# Substitutions in a minibinder against a Clostridium amidase

The target is N-acetylmuramoyl-L-alanine amidase from Clostridium, possibly a single domain of it.

Target sequence: MKKTIADVDFGHGGTDPGSCSYGVKEAEQVLSLKPYLDKSAERYPLLELRYTRTTDDFVSLEDRVKHANRIPADIFVSIHMNSFGNSSANGVETWIDYGSTKSPEVANKIHENLVNVFPVNRGVKVCASNCRFYVLRYSNMAACLIELGFISNKNDLTIFNNNKQAIADAIIDGIASHYGLVAEETSNKEEKPQIKEEGKLLEHCKNNVLNFGEKGTYVFLAQSAMKALGLYNGPIDGSYGPAKGNGSFYQAVVNLNAKLGFKNDSYLGPACWTYILTK

Starting binder: MTLQELMEKMDRIILRFFQNPDNPPTEEDYQEVDRAYSKLSKEEKTQVLQRLRNFLIYGPKYYGYSGFF

Co-folded model of the target and the binder:
Amino acid sequence: MKKTIADVDFGHGGTDPGSCSYGVKEAEQVLSLKPYLDKSAERYPLLELRYTRTTDDFVSLEDRVKHANRIPADIFVSIHMNSFGNSSANGVETWIDYGSTKSPEVANKIHENLVNVFPVNRGVKVCASNCRFYVLRYSNMAACLIELGFISNKNDLTIFNNNKQAIADAIIDGIASHYGLVAEETSNKEEKPQIKEEGKLLEHCKNNVLNFGEKGTYVFLAQSAMKALGLYNGPIDGSYGPAKGNGSFYQAVVNLNAKLGFKNDSYLGPACWTYILTK
Amino acid sequence: MTLQELMEKMDRIILRFFQNPDNPPTEEDYQEVDRAYSKLSKEEKTQVLQRLRNFLIYGPKYYGYSGFF
């Protein structure tokens, strides 16, 4: 059976950082979606992703378009974050080219999914005839350019960073719906999961740095995992402390950090979480 | 408590918390889990860890908990 080919274009790259705000670069932000897009596409056996770049490299506008046209791709999706001098500007928008007959349906399907992630909907927009995006104008297939919120808006940047898999799923599901592709996992609840990547619950753990004196479910999870690994032999009591001596959870965390190259560190951070939950 | 019962209790503790963060494990929950855990063989502890990892990585629906998250 013939695969649908989506060419995904991460905007900017290399010497072109894109817009920069809050210590992050647009080129890096959009590229960070790649593993989530790859994971999302695995659900669709008849979907193949191609990328105009997979690293922080400069790619000219001409080469982005040539890449899509030479495959040829069935759809070209350029991924950006918006920016504006007024930091209150926010929301997701999707652009299609002036006069395009191929792009409106798939762009709308992608965008409808994205508004479930970004609360502010700026809509699907059509380029003016005298102000067209190069990559949309010169691509030979259905094409859209997505602004995944404003990098200059702290809330939109937070939404982006906390919802990367949901953003990827919105894009991939929109493409799949347009081309009539069927997800392998969604059709059969008896099948074992095919997904090898981090889930939402794992990300919640990794984002929760545990410190001495903390109590509750995250401490319970860490104690349980570390005890099973032989890294902790004390009680599973959901308490980080008050003991610091031999056999304490405090000492177990310090020992784990030392094993991971962090001297005298009592914070159970992302490296610790990754080790105990994935190794 | 059997190994399966322990693993299902740990699943529900995790689900309860992520549905409502103001609902952490009770003192009874900690004591029950700790007592059951202390009796596990090394092989059984490995099975608990693998279930915990799968639950956190693939989500609750991996074990049939539909409608959570």
């Amino acid at each position: 059976m013939k695969k649908t080919i989506a060419d995904v274009d991460f905007g900017h790259g290399g010497t072109d950082p894109g817009s920069c705000s809050y210590g992050v670069k647009e080129a890096e932000q959009v590229l960070s979606l790649k593993p989530y897009l790859d994971k999302s596409a695995e659900r669709y056996p008849l979907l193949e992703l191609r990328y105009t770049r997979t690293t922080d490299d400069f790619v000219s506008l001409e080469d982005r378009v040539k890449h899509a046209n030479r495959i040829p791709a069935d759809i070209f999706v350029s991924i950006h974050m918006n920016s504006f001098g007024n930091s209150s500007a926010n929301g997701v928008e999707t652009w299609i080219d002036y006069g395009s007959t191929k792009s409106p349906e798939v762009a709308n399907k992608i965008h409808e999914n994205l508004v479930n992630v970004f609360p502010v909907n700026r809509g699907v927009k059509v380029c003016a005839s005298n102000c067209r995006f190069y990559v949309l104008r010169y691509s030979n297939m259905a094409a859209c350019l997505i602004e995944l919120g404003f990098i200059s808006n702290k809330n939109d940047l937070t939404i982006f960073n906390n919802n990367k898999q949901a953003i990827a799923d919105a894009i991939i599901d929109g493409i799949a719906s347009h081309y009539g592709l069927v997800a392998e996992e969604t059709s059969n609840k008896e099948e074992k999961p095919q997904i090898k990547e981090e889930g939402k619950l794992l990300e919640h753990c990794k984002n929760n740095v545990l410190n001495f004196g903390e109590k509750g479910t995250y401490v319970f999870l860490a104690q349980s995992a570390m005890k099973a690994l032989g890294l902790y032999n004390g009680p599973i009591d959901g308490s980080y402390g008050p003991a610091k001596g031999n056999g304490s959870f405090y000492q177990a965390v310090v020992n784990l950090n030392a094993k991971l190259g962090f001297k005298n560190d009592s914070y159970l951070g992302p490296a610790c979480w990754t080790y105990i939950l994935t190794k | 408590m059997t190994l399966q019962e322990l693993m299902e209790k740990m699943d529900r503790i995790i689900l309860r918390f992520f549905q409502n963060p103001d609902n952490p494990p009770t003192e009874e929950d900690y004591q029950e889990v700790d007592r059951a855990y202390s009796k596990l063989s090394k092989e059984e502890k490995t099975q608990v860890l693998q279930r915990l990892r799968n639950f956190l990585i693939y989500g609750p629906k991996y074990y049939g908990y539909s409608g959570f998250f």

Every structure and effect described here is computed, and none has been confirmed by experiment.

## F17L

Phe17, in the binder's first helix, rests against target Thr217 and Tyr218. Replacing it with leucine is predicted to destabilize the complex, so the starting design remains the current lead.

Leu17 reaches the same two residues, but the binder shifts. Some contacts form and others break, including those of binder Met10 with target Phe220 and binder Phe18 with target Tyr218. The broader aromatic ring probably seats this helix better.

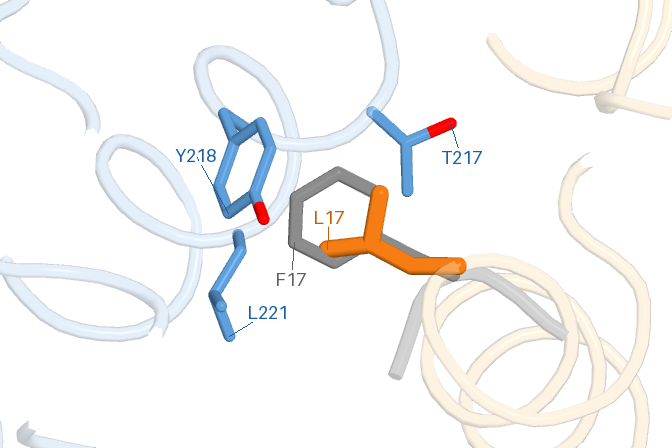
F17L near target Thr217, Tyr218 and Leu221, with the old binder overlaid on the new pose (old side chain gray, new one orange, target residues blue). These views use one predicted model apiece and draw its polar contacts as dashes; the text goes by what most predictions agree on, which may be fewer bonds.

## Y37I/Y58K

Binder Tyr37, in helix 2, packs against target Ser224, Lys227 and Ile236 and hydrogen-bonds to the Ser224 backbone. Binder Tyr58, in helix 3, contacts target Ile195. The double mutant is predicted to diminish binding sharply and is dropped.

Ile37 keeps the three packing partners without the hydrogen bond, while Lys58 only grazes target Glu198. A short, branched side chain may cover the patch at position 37 less well than a ring, although either substitution could be responsible.

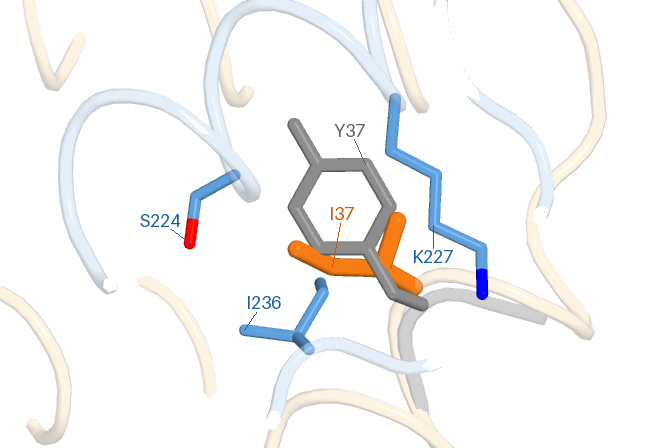
Y37I among target Ser224, Lys227 and Ile236, with the old binder overlaid on the new pose.

## P24L

Pro24 lies in the loop between the binder's first two helices and just brushes target Thr217. Leucine here is predicted to be beneficial, and this mutant becomes the current lead.

Leu24 touches Thr217 just as lightly, and binder Phe69 stops packing against target Leu201, so the contacts do not explain the gain. One possibility is that removing proline's backbone constraint lets the loop settle more comfortably.

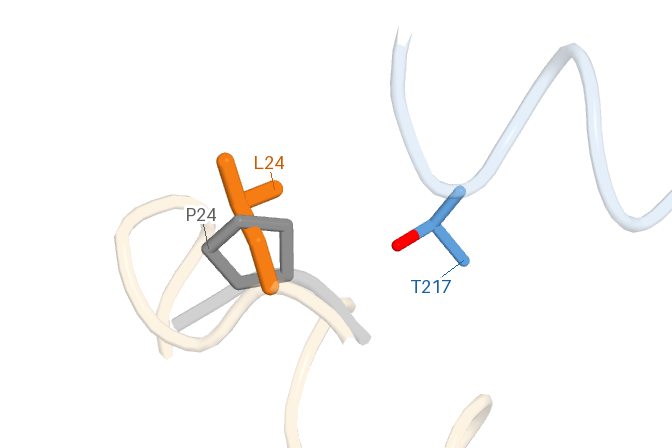
P24L beside target Thr217, with the old binder overlaid on the new pose.

## L52W/Y58T

Both substitutions fall in binder helix 3. In the current lead, Leu52 sits against target Leu221, and Tyr58 makes only glancing contact with target Glu198. Together they are predicted to be severely damaging, and neither is kept.

The mutant cannot be placed reliably on the target, so its contacts are unknown. Tryptophan may be too bulky for the space that leucine occupies, but the loss of Tyr58 could also contribute.

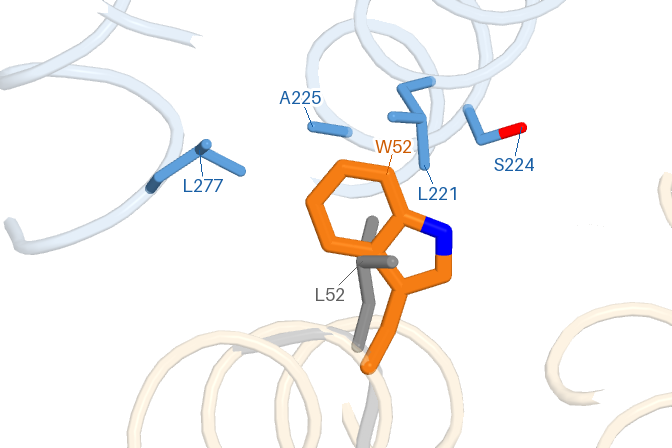
L52W near target Leu221, Ser224, Ala225 and Leu277, with the mutant overlaid on the earlier design's pose.

## L52F/L56F

Binder Leu52 contacts target Leu221. One helical turn along, Leu56 nestles against target Leu201, Cys205 and Leu277, and its backbone hydrogen-bonds to that of target Leu202. Changing both to phenylalanine is predicted to destabilize the complex strongly, leaving P24L as the current lead.

Phe52 now lies against target Ser224 and Ala225. Phe56 adds packing with target Leu202 and Leu221 but lacks the backbone hydrogen bond. Extra hydrophobic contact need not mean a better fit: the two rings may crowd a surface better suited to leucines.

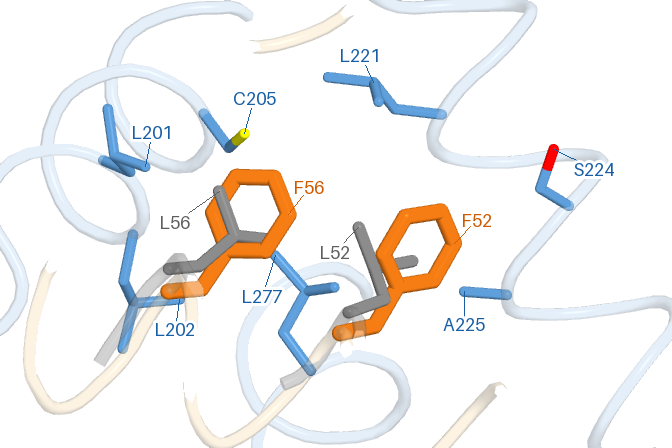
L56F and L52F with target Leu201, Leu202, Cys205, Leu221, Ser224, Ala225 and Leu277.

## K45F/F55Y

In binder helix 3, Lys45 leans on target Ala228 and Phe55 on target Leu201. This pair of substitutions is predicted to be deleterious and is set aside.

Both new residues retain their partners, and binder Val33 gains contact with target Ile236, so the cause is unclear. The ring at 45 finds no additional partner, and the hydroxyl at 55 adds polarity near a hydrophobic residue without a hydrogen bond to the target.

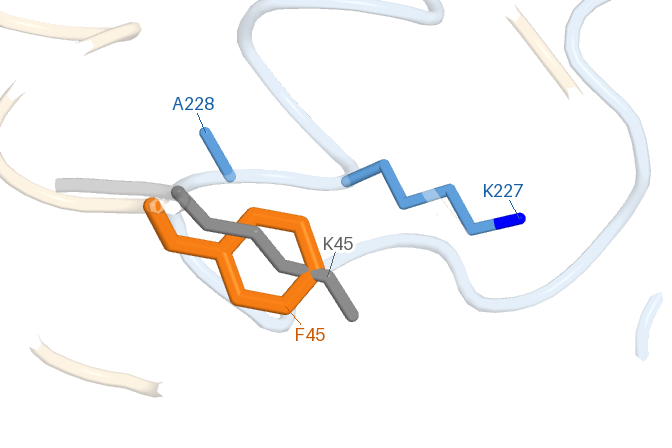
K45F beside target Lys227 and Ala228.

## P21K

Binder Pro21, in the loop after helix 1, has no consistent contact with the target. Lysine at this position is predicted to be neutral, and the current lead stands.

Lys21 skims target Tyr218. The binder moves, bringing its Leu52 against target Ala225 and its Phe69 against target Leu201, with no net benefit. Position 21 is probably too peripheral to contribute much.

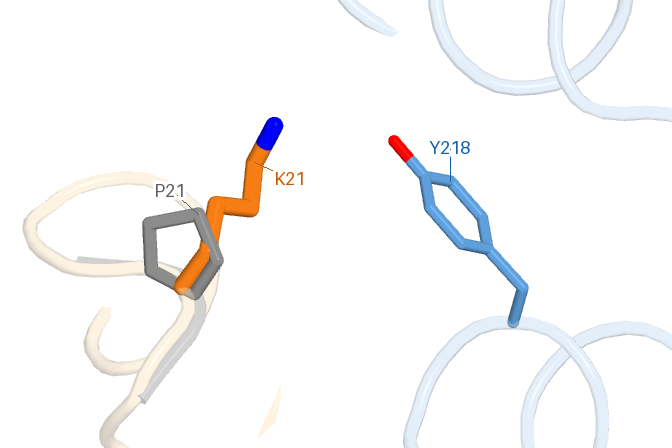
P21K near target Tyr218, with the old binder overlaid on the new pose.

## M10K/F17P

In binder helix 1, Met10 packs against target Phe220, and Phe17 covers target Thr217 and Tyr218. The mutant is predicted to diminish binding drastically and is discarded.

No dependable binding arrangement emerges. Lysine puts a charge where a hydrophobic side chain met the target, while proline removes the ring and lacks the amide hydrogen needed for helical hydrogen bonding. Either could plausibly unseat helix 1.

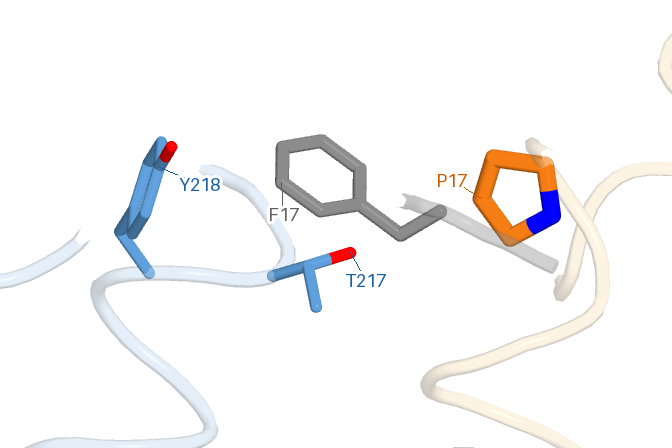
F17P near target Thr217 and Tyr218, with the mutant overlaid on the earlier design's pose.

## Y37F/I57K

Binder Tyr37 lies against target Ser224, Lys227 and Ile236, with a hydrogen bond to the Ser224 backbone. Binder Ile57, in helix 3, forms a main-chain hydrogen bond with target Gly199. These substitutions are predicted to boost binding, and both join P24L in the current lead.

Phe37 gives up the hydrogen bond but keeps the packing and extends it to target Ala228, while binder Leu52 picks up target Ala225. Lys57 preserves the bond to Gly199, which needs no particular side chain. Comparison with Y37I/Y58K suggests that the ring at 37 matters more than its hydroxyl, though neither mutant isolates that position.

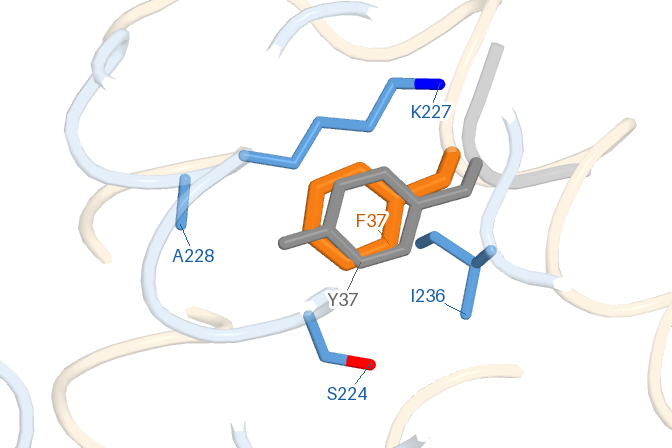
Y37F among target Ser224, Lys227, Ala228 and Ile236.

## D11E

Binder Asp11, in helix 1, makes no lasting contact with the target. Lengthening it to glutamate is predicted to destabilize the complex, so aspartate stays.

Glu11 does not engage the target either. However, the binder shifts, and its Leu52 and Leu56 lose contact with target Ala225 and Cys205, respectively. The cost seems indirect, and the contacts do not show why so conservative a substitution moves the binder.

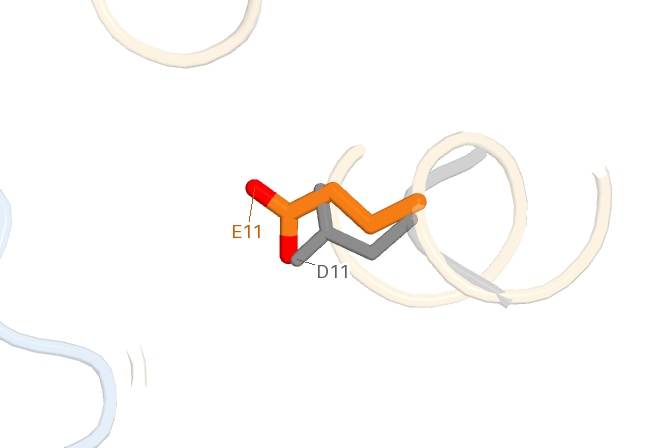
D11E, with the old binder overlaid on the new pose and no target residue close enough to draw.

## S38D/F68Y

Neither Ser38, in binder helix 2, nor Phe68, in the binder's C-terminal tail, touches the target consistently. The mutant is predicted to be tolerated, with no real change, and is not carried forward.

Asp38 forms a salt bridge with target Lys227, while Tyr68 remains unengaged. That lysine already pairs with binder Asp34, so a second acid may add little, especially as surface charges are well solvated by water.

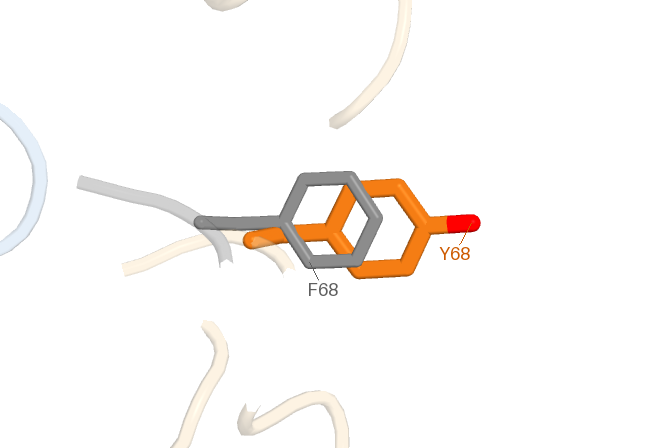
F68Y, with the old binder overlaid on the new pose and no target residue near enough to draw.

## P60K/F69E

Pro60 and Phe69, both in the binder's tail, each touch target Leu201 only lightly. Making both charged is predicted to be highly deleterious, and the current lead is unchanged.

Neither new residue holds a contact with the target, and the binder shifts. Its Phe18 leaves target His204, and its Leu56 loses both packing and the backbone hydrogen bond with target Leu202. The original nonpolar residues may help organize the binder around Leu201, with proline also restricting the tail's shape.

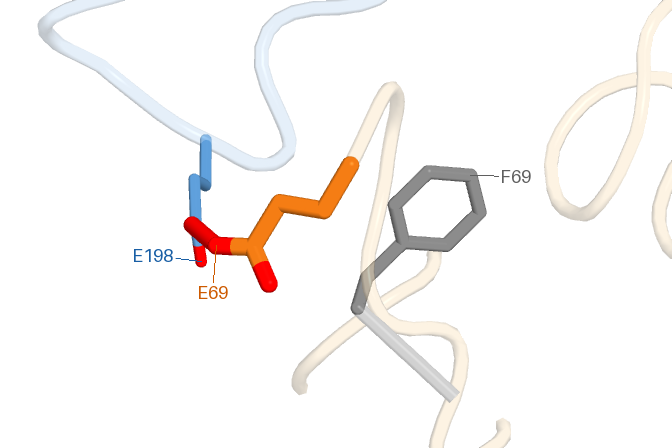
F69E near target Glu198, with the old binder overlaid on the new pose.

## Y30H

Binder Tyr30, in helix 2, spans target Phe220, Asp237 and Gly238. Histidine here is predicted to be very damaging and is not adopted.

His30 retains Phe220 and Asp237 and gains a hydrogen bond to the Asp237 backbone. It no longer reaches Gly238, however, and binder Leu52 loses target Leu221. The smaller, more polar ring probably sacrifices more packing than one hydrogen bond can repay.

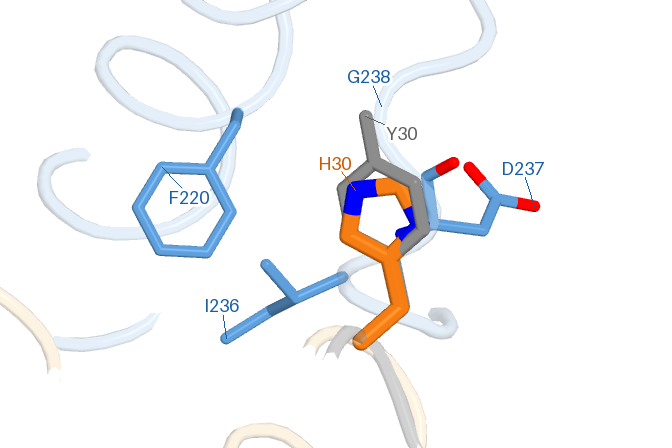
Y30H among target Phe220, Ile236, Asp237 and Gly238, with the old binder overlaid on the new pose.

## I14L

Binder Ile14, in helix 1, packs against target Leu221. Its isomer leucine is predicted to be neutral, so the current lead keeps isoleucine.

Leu14 only grazes target Thr217, and binder Leu56 takes up contact with Leu221. Binder Phe18 and Leu52 lose target His204 and Ala225, respectively. The hydrophobic side chains appear able to rearrange at little net cost.

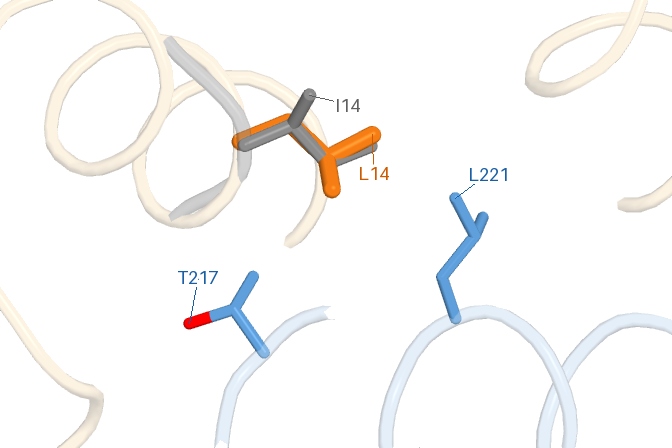
I14L near target Thr217 and Leu221, with the old binder overlaid on the new pose.

## What the target wants from a binder

The best design is P24L/Y37F/I57K, which is predicted to bind far better than the starting binder and has a confidently modelled interface.

Final binder: MTLQELMEKMDRIILRFFQNPDNLPTEEDYQEVDRAFSKLSKEEKTQVLQRLRNFLKYGPKYYGYSGFF

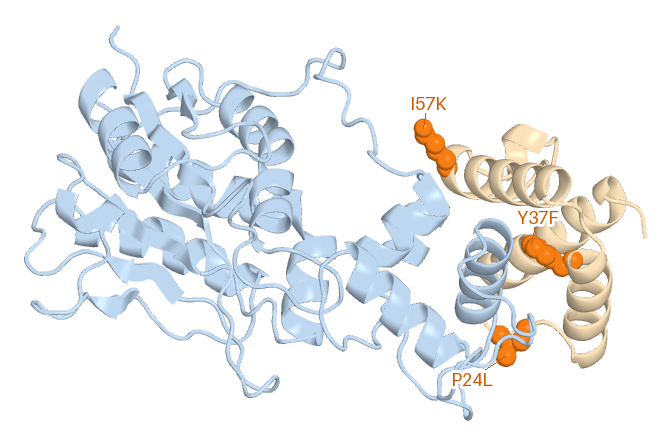
The whole final complex, with the target pale blue, the binder pale orange and side chains that differ from the start as orange spheres.

The predictions favor a largely hydrophobic face built from all three binder helices. In helix 1, Met10, Ile13, Ile14, Phe17 and Phe18 cover target Phe220, Leu221, Thr217, Tyr218, Leu201 and His204. Phenylalanine is preferred to leucine at 17, whereas 14 accepts either isoleucine or leucine.

In helix 2, they favor tyrosine over histidine at 30, against target Phe220, Asp237 and Gly238. A ring appears to suit 37, between target Ser224 and Ile236, and needs no hydroxyl. Binder Asp34 supplies the salt bridge to target Lys227.

In helix 3, binder Leu49, Leu52 and Leu56 fit against a surface that includes target Ala225, Leu221, Cys205 and Leu277. Binder Arg53 and the backbones of residues 56 and 57 provide hydrogen bonds to the target's main chain, although Arg53, like Asp34 and Leu49, is never varied. Leucine is favored over proline at loop position 24.

The predictions argue against enlarging Leu52 and Leu56, putting charge or proline on the contact face of helix 1, and charging tail positions 60 and 69, although these lessons all come from paired substitutions. Tyr58 is also safest left alone, since both mutants that replace it fare badly. Overall, the computed results favor well-fitted packing over simply adding bulk, hydrogen bonds or salt bridges.